A minibinder against Corynebacterium trehalose 6-phosphate phosphatase

A phenylalanine projects from a strand of Corynebacterium trehalose 6-phosphate phosphatase toward the helix of a 68-residue minibinder, whose strands reach the neighboring loops. All structures and binding effects described here come from computation, and none has been measured.

Target sequence: MTYASAADITSALSRVAAVQTLLVVSDFDGTLAGFSTEALNVPVNRESINALMELGTVAGTHSAILSGRHLAGLQQVAGEVGGIQLVGSHGAEGIELTDSQAALLDSLTAELDALIDGIDGAFIEHKPVHRVLHYRKVSPELHDDLVARARSLEAEGVHVTHGKCIEEFSVVDVTKGTWISQARDRYNADAVVFLGDDFTDENGMRALGPNDLGVRVGEGETLAHLRVPDLEAVEALLKELLQMRRTVLPA

Starting binder: MLSKNDVLLKIIEFTFGGYTSRLTFYYNKKNGPFYYYSSEPRIPDPDLEYDMHQEMYKLFKKVVKENR

Predicted starting complex, target first:
Amino acid sequence: MTYASAADITSALSRVAAVQTLLVVSDFDGTLAGFSTEALNVPVNRESINALMELGTVAGTHSAILSGRHLAGLQQVAGEVGGIQLVGSHGAEGIELTDSQAALLDSLTAELDALIDGIDGAFIEHKPVHRVLHYRKVSPELHDDLVARARSLEAEGVHVTHGKCIEEFSVVDVTKGTWISQARDRYNADAVVFLGDDFTDENGMRALGPNDLGVRVGEGETLAHLRVPDLEAVEALLKELLQMRRTVLPA
Amino acid sequence: MLSKNDVLLKIIEFTFGGYTSRLTFYYNKKNGPFYYYSSEPRIPDPDLEYDMHQEMYKLFKKVVKENR
């Protein structure tokens, strides 16, 4: 997929801008903000944030930032975001586990600890509802067996995501994709626009239907409908969408 | 933000390989698992990213031991 032309962008936006109820969801890092060696001090594109805030003031139009950052960190880096729903931890922020889910997490932790026992370079990251097997520096000849054994731990209520030298286990059925599906229902949205820049956003792209619009920022394999090159292209796209929404559905 | 049953144990500003992150350590008083998360800088070097996560895990184990 090549980068979208201005005409391709305008055509796609015209379609989603015409619906009665629109939900606009954006990733933060690499989509609305650049990167930094200081995780809590990143170069935010304020014009993009302003466009999302203004979109949320239009009738039938809702805006959200859906980030892997935990919510407190996202609030700190995003600055003023009036009207935008901030969603941290890929939608899992503040989830309290049921007793069944807590038992699964404990059992999963014990099984993962046993699995890596005696394997140099393997360790298990503990997140609130996830366990992440890291194996990048395990001897390469052990990788296939370790991954196969780790994936055999997938069961009812335990979801496994394969990443670059990681296997991520979740005891909750919450991803960017499930959050988007639930938000569509909550807002009774006729269409969703979702913007993201990396592999973790592809779960969100997968949740989009034929009437929706997925926008990929930058390179990489994507399920998105459009590809744009950078933060400036995101800004331009959001401003154009805002202009169209105001024309169709005055505030 | 912490859930109602999450108990904050420690917040650490963590620097590794020129990258700075904030680590937050919790346990859940209802269910008991200890956990942590970071503010997650994007680290392009995957070997450095792995090393940073491994050091975070070592700190986590120390925090767990101190709070048992």

That phenylalanine is target F123. Each variant is built from and compared with the parent sequence, meaning the best design up to that point.

Y57L replaces a tyrosine on the binder helix that rests against target F123 and I124. Predicted affinity following the substitution turns out far lower. No reliable binding position emerges, so the cause is uncertain, but leucine may cover these hydrophobic residues less well than a broad ring.

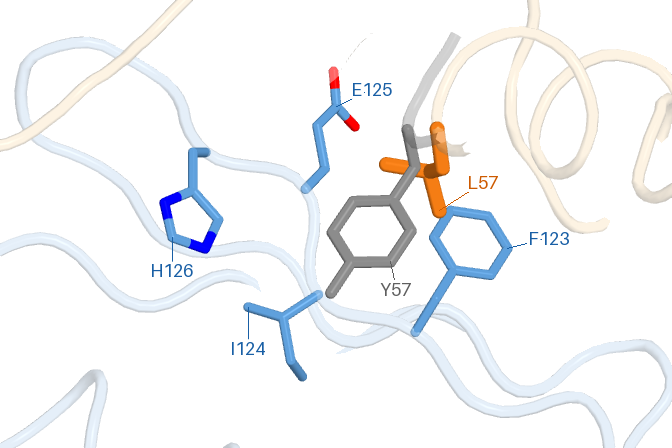
Y57L is overlaid on the parent pose near target F123, I124 and H126, with the old side chain gray, the new one orange and target residues blue. The close-ups each come from a single predicted structure, whose polar contacts are dashed; a bond that most other predictions lack is treated as absent in the text.

F34I with Y57K changes the same tyrosine and a binder strand residue that grazes target H126 and R131. This variant shows much poorer predicted binding. It cannot be placed with confidence either. A charge beside target F123 and I124 is plausibly costly, though F34I may contribute.

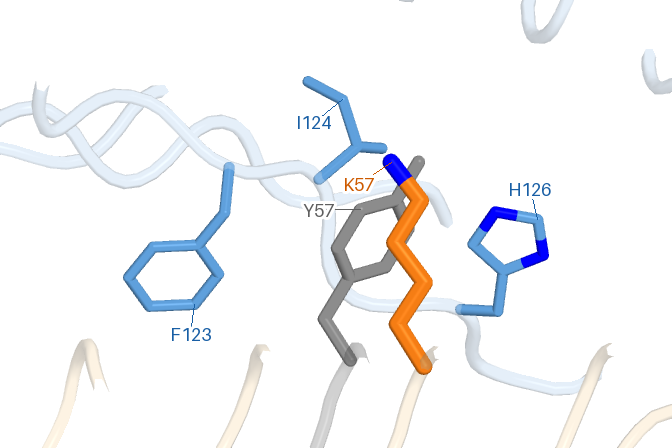
Y57K is shown with target F123, I124 and H126.

M1L, P46N and F60L come together. Binder M1 makes a backbone hydrogen bond to target E93, while helix residues P46 and F60 touch target R136 and H126, respectively. The modelled interaction suffers. Binder L1 has no lasting contact, N46 hydrogen-bonds through its backbone to target R136, and L60 still meets H126. The binder shifts, breaking the backbone hydrogen bonds from its T20 to target T37 and A39. That loss may matter, but it cannot be traced to one substitution.

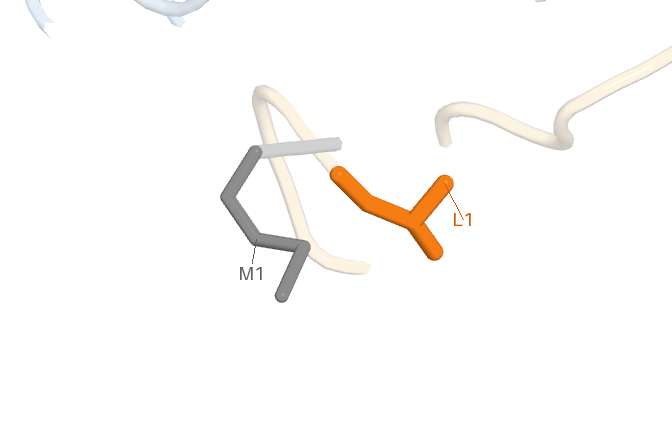
M1L is shown with the parent overlaid on the variant's pose and no target residue near enough to draw.

Y57D puts a short acid in place of the ring covering target F123 and I124. Computed affinity turns out far lower, with no dependable pose. Leucine and aspartate fare alike, suggesting that the position depends on the ring's size and shape as well as its hydrophobicity.

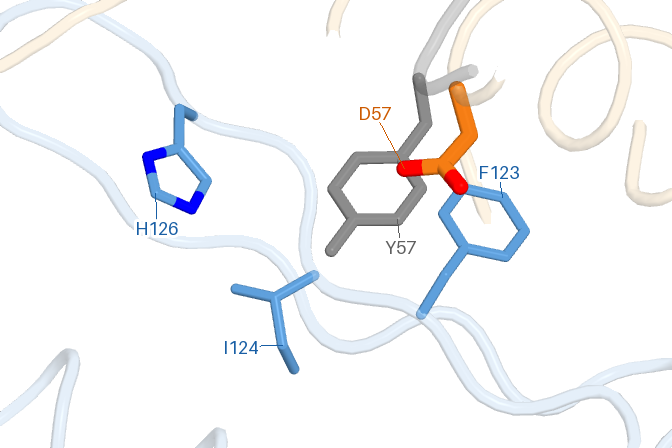
Y57D is overlaid on the parent pose beside target F123, I124 and H126.

Y36H, Y50N and F60L replace three binder rings. Y36, on a strand, and F60 both touch target H126. Y50, on the helix, lies among target F123, H134, R136 and K137 and hydrogen-bonds to the G121 backbone. The variant shows much poorer predicted binding. Binder H36 makes no consistent contact, N50 reaches only target R136, and L60 stays against H126. The pose moves and binder T20 again loses its backbone pairing. Asparagine is probably too small to fill the tyrosine's place, although its effect is not isolated.

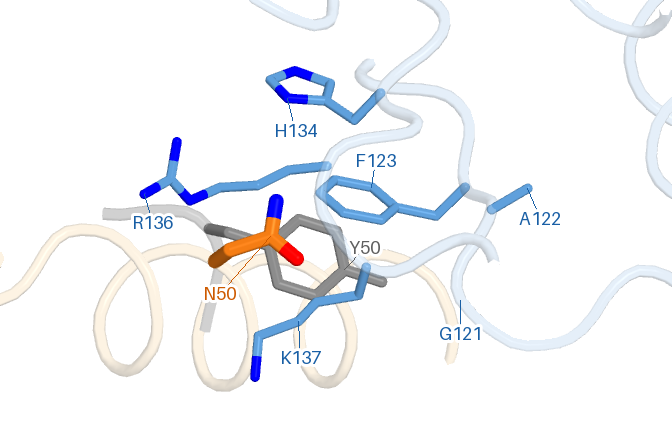
Y50N is shown among target G121, F123, H134, R136 and K137.

R42E with F60K reverses the charge of a binder loop arginine that touches target F35 and forms salt bridges with D197 and D198, and replaces the ring on target H126. The predicted interaction suffers badly. In a shifted pose lacking the T20 pairing, binder E42 hydrogen-bonds to the backbone of target E38 and A39 but sits near the E38 charge, while K60 still touches H126. Trading salt bridges for repulsion is a likely part of the cost.

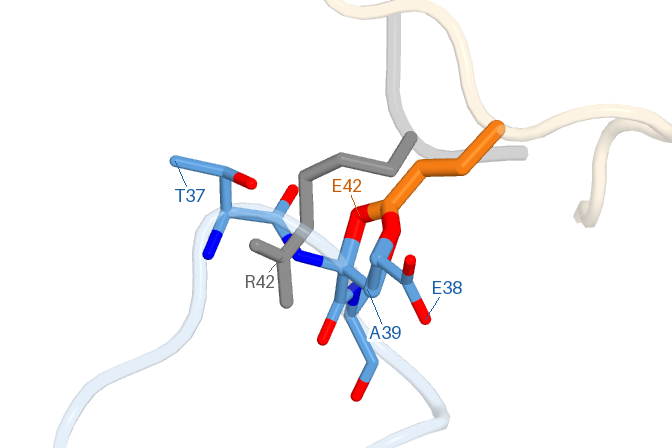
R42E is shown near target T37, E38 and A39, with the parent overlaid on the variant's pose.

Y50Q with F60Q puts flexible amides in place of the helix rings contacting the target's F123 patch and H126. Predicted affinity turns out far lower. There is no trustworthy pose to inspect, but lost aromatic packing is a reasonable explanation.

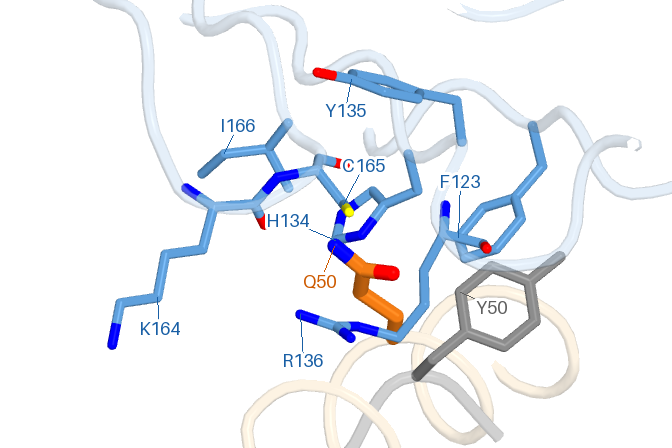
Y50Q is overlaid on the parent pose near target F123, H134, Y135 and R136.

N31Q, R42W and Y50L alter a binder loop residue touching target A102, the salt-bridging arginine and the tyrosine bonded to target G121. The variant shows poorer computed binding. Binder Q31 reaches target L97, P128 and R131, and W42 settles against target F28, P43, R69 and V77. Binder L50 retains target F123, R136 and K137 but loses G121 and H134. The pose shifts, and the new packing apparently cannot repay the lost salt bridges and hydrogen bonds, including those of binder T20.

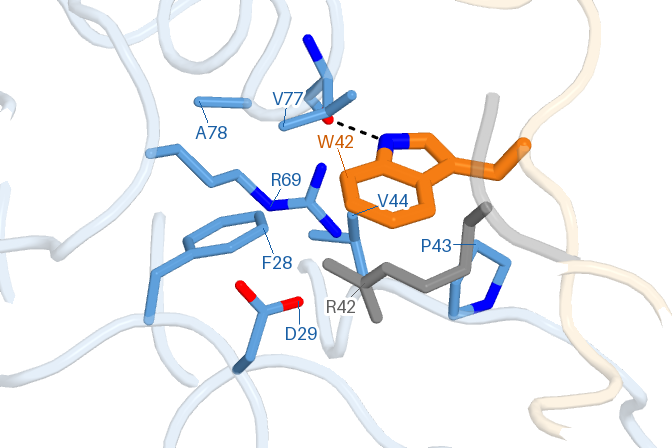
R42W is shown among target F28, P43, R69 and V77, with the parent overlaid on the variant's pose.

P33I and Y35M lie on the binder's third strand, where P33 only brushes target D106 and R131 and Y35 rests on target P128. The modelled interaction benefits, and this variant becomes the parent sequence. Binder I33 fits against A102, L105 and D106 on a target helix, while M35 keeps the P128 contact. The branched side chain probably fills space that proline leaves open.

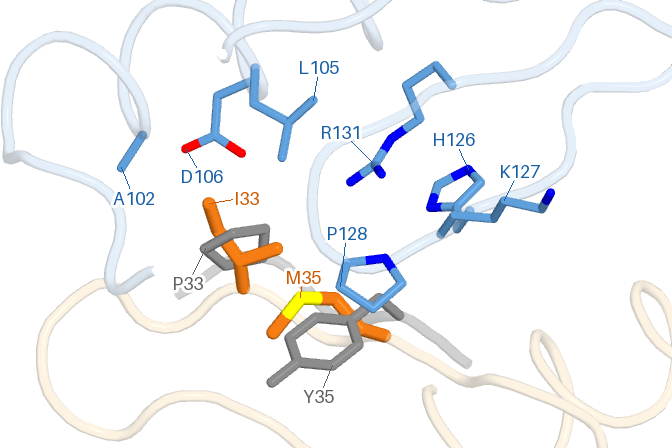
P33I and Y35M are shown with target A102, L105, D106 and P128.

Y36W enlarges the binder strand ring lying against target H126. Predicted affinity turns out lower. Tryptophan scarcely reaches the histidine, and binder R22 loses target L40, despite some new contacts elsewhere. The larger ring seems to fit this spot less well.

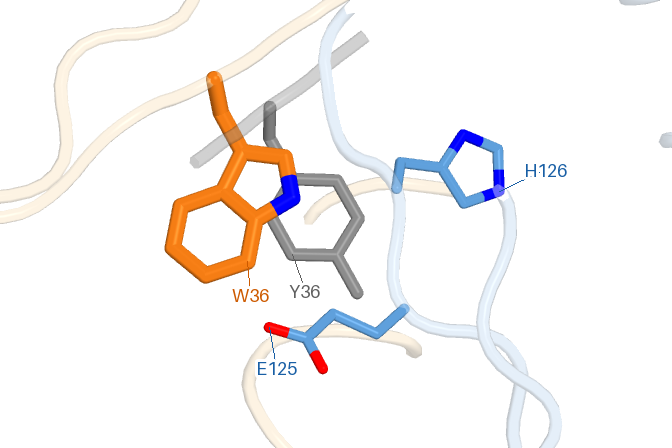
Y36W is shown beside target E125 and H126.

M35Y restores tyrosine where the binder's methionine touches target P128. The variant shows better predicted binding and becomes the parent sequence. The ring spans target K127 and P128, probably offering a broader surface than methionine. Only P33I now separates the design from the start, so the gain over the start belongs to that substitution.

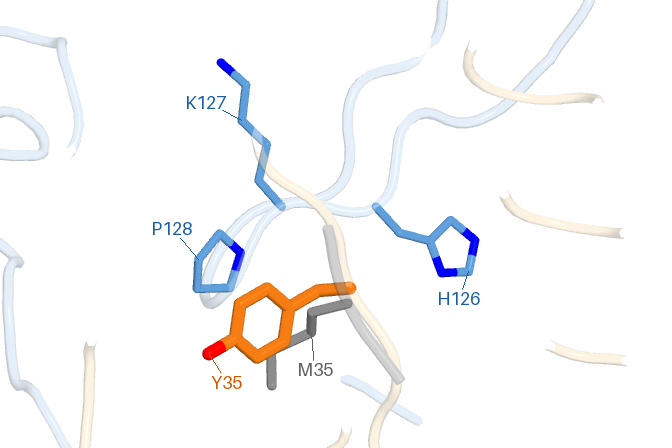
M35Y is shown with target H126, K127 and P128.

Y57L with F60S shrinks the helix residues covering target F123, I124 and H126. The computed interaction suffers greatly. Binder L57 holds only F123, S60 has no stable contact, and binder Y36 loses a backbone hydrogen bond to target H126. The smaller side chains appear to loosen the fit along this target strand.

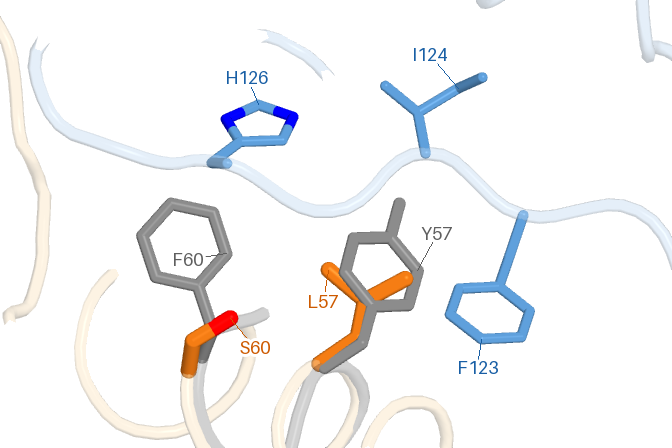
Y57L and F60S are shown opposite target F123, I124 and H126.

Y37T, S39D and Q54L change two binder strand residues and one helix residue, which touch target H70, L40 and F123, respectively. Predicted affinity turns out higher, and all three pass into the parent sequence. Binder T37 now meets target P128, while D39 and L54 keep their predecessors' partners. Leucine may suit the face of F123, and threonine favors strands, but the contacts do not reveal which substitution helps.

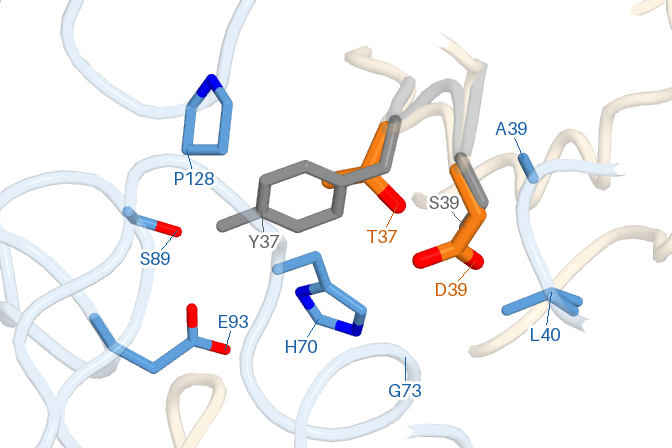
Y37T and S39D are shown with target L40, H70 and P128.

Y19F with F60I removes the hydroxyl from a binder strand tyrosine touching target T37 and replaces the ring on target H126. The variant shows much poorer modelled binding. Binder F19 keeps its contact, whereas I60 holds none, and the backbone bond between binder Y36 and target H126 is lost. This points toward F60I without clearing Y19F.

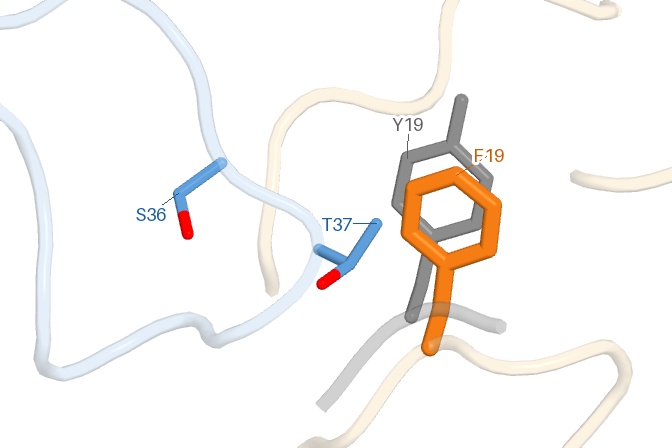
Y19F is shown beside target S36 and T37.

S3G, D39E and L54Q alter a binder loop serine hydrogen-bonded to target E96 and the residues resting on target L40 and F123. The predicted interaction is essentially unaffected, and the parent sequence stays. Binder G3 nearly loses E96, E39 adds a salt bridge to target R69 and a hydrogen bond to the H70 backbone, and Q54 still touches F123. Gains and losses may cancel, or each may be small.

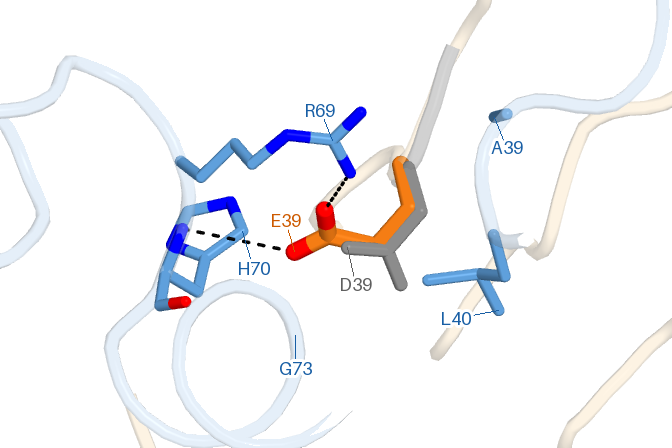
D39E is shown with target L40, R69 and H70.

The best design carries P33I, Y37T, S39D and Q54L. It is predicted to bind far better than the start, with a confidently modelled interface.

Final binder: MLSKNDVLLKIIEFTFGGYTSRLTFYYNKKNGIFYYTSDEPRIPDPDLEYDMHLEMYKLFKKVVKENR

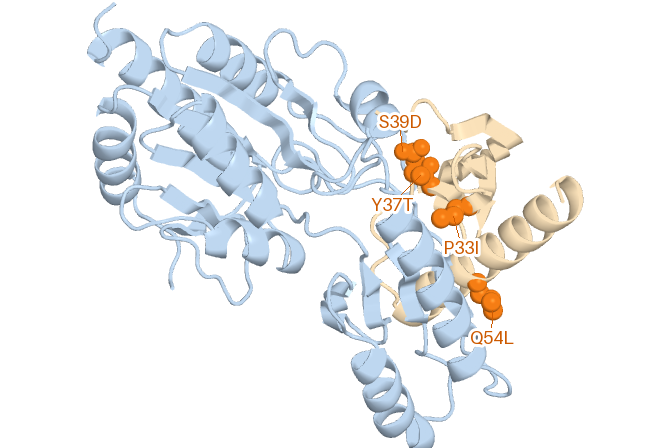
The final complex shows the target in pale blue and the binder in pale orange, with side chains that differ from the start as orange spheres.

The predictions favor a binder helix with an aromatic face: Y50 among target F123, H134, R136 and K137, Y57 over F123 and I124, and F60 against H126. The evidence is most direct for Y57, since Y50 and F60 change only in combinations. On the binder's third strand, they favor a branched hydrophobic residue at 33 against the target helix, tyrosine at 35 over target K127 and P128, and tyrosine rather than tryptophan at 36. Threonine at 37, aspartate at 39 and leucine at 54 are favored as a group, with some apparent latitude at 39 and 54.

The favored designs also keep binder T20 paired with the backbone of target T37 and A39, and a positive charge at binder 42 facing target D197 and D198. The predictions argue against replacing the helix rings with aliphatic, polar or charged side chains, placing an acid at 42, or adding packing that pulls the binder away from its backbone pairing.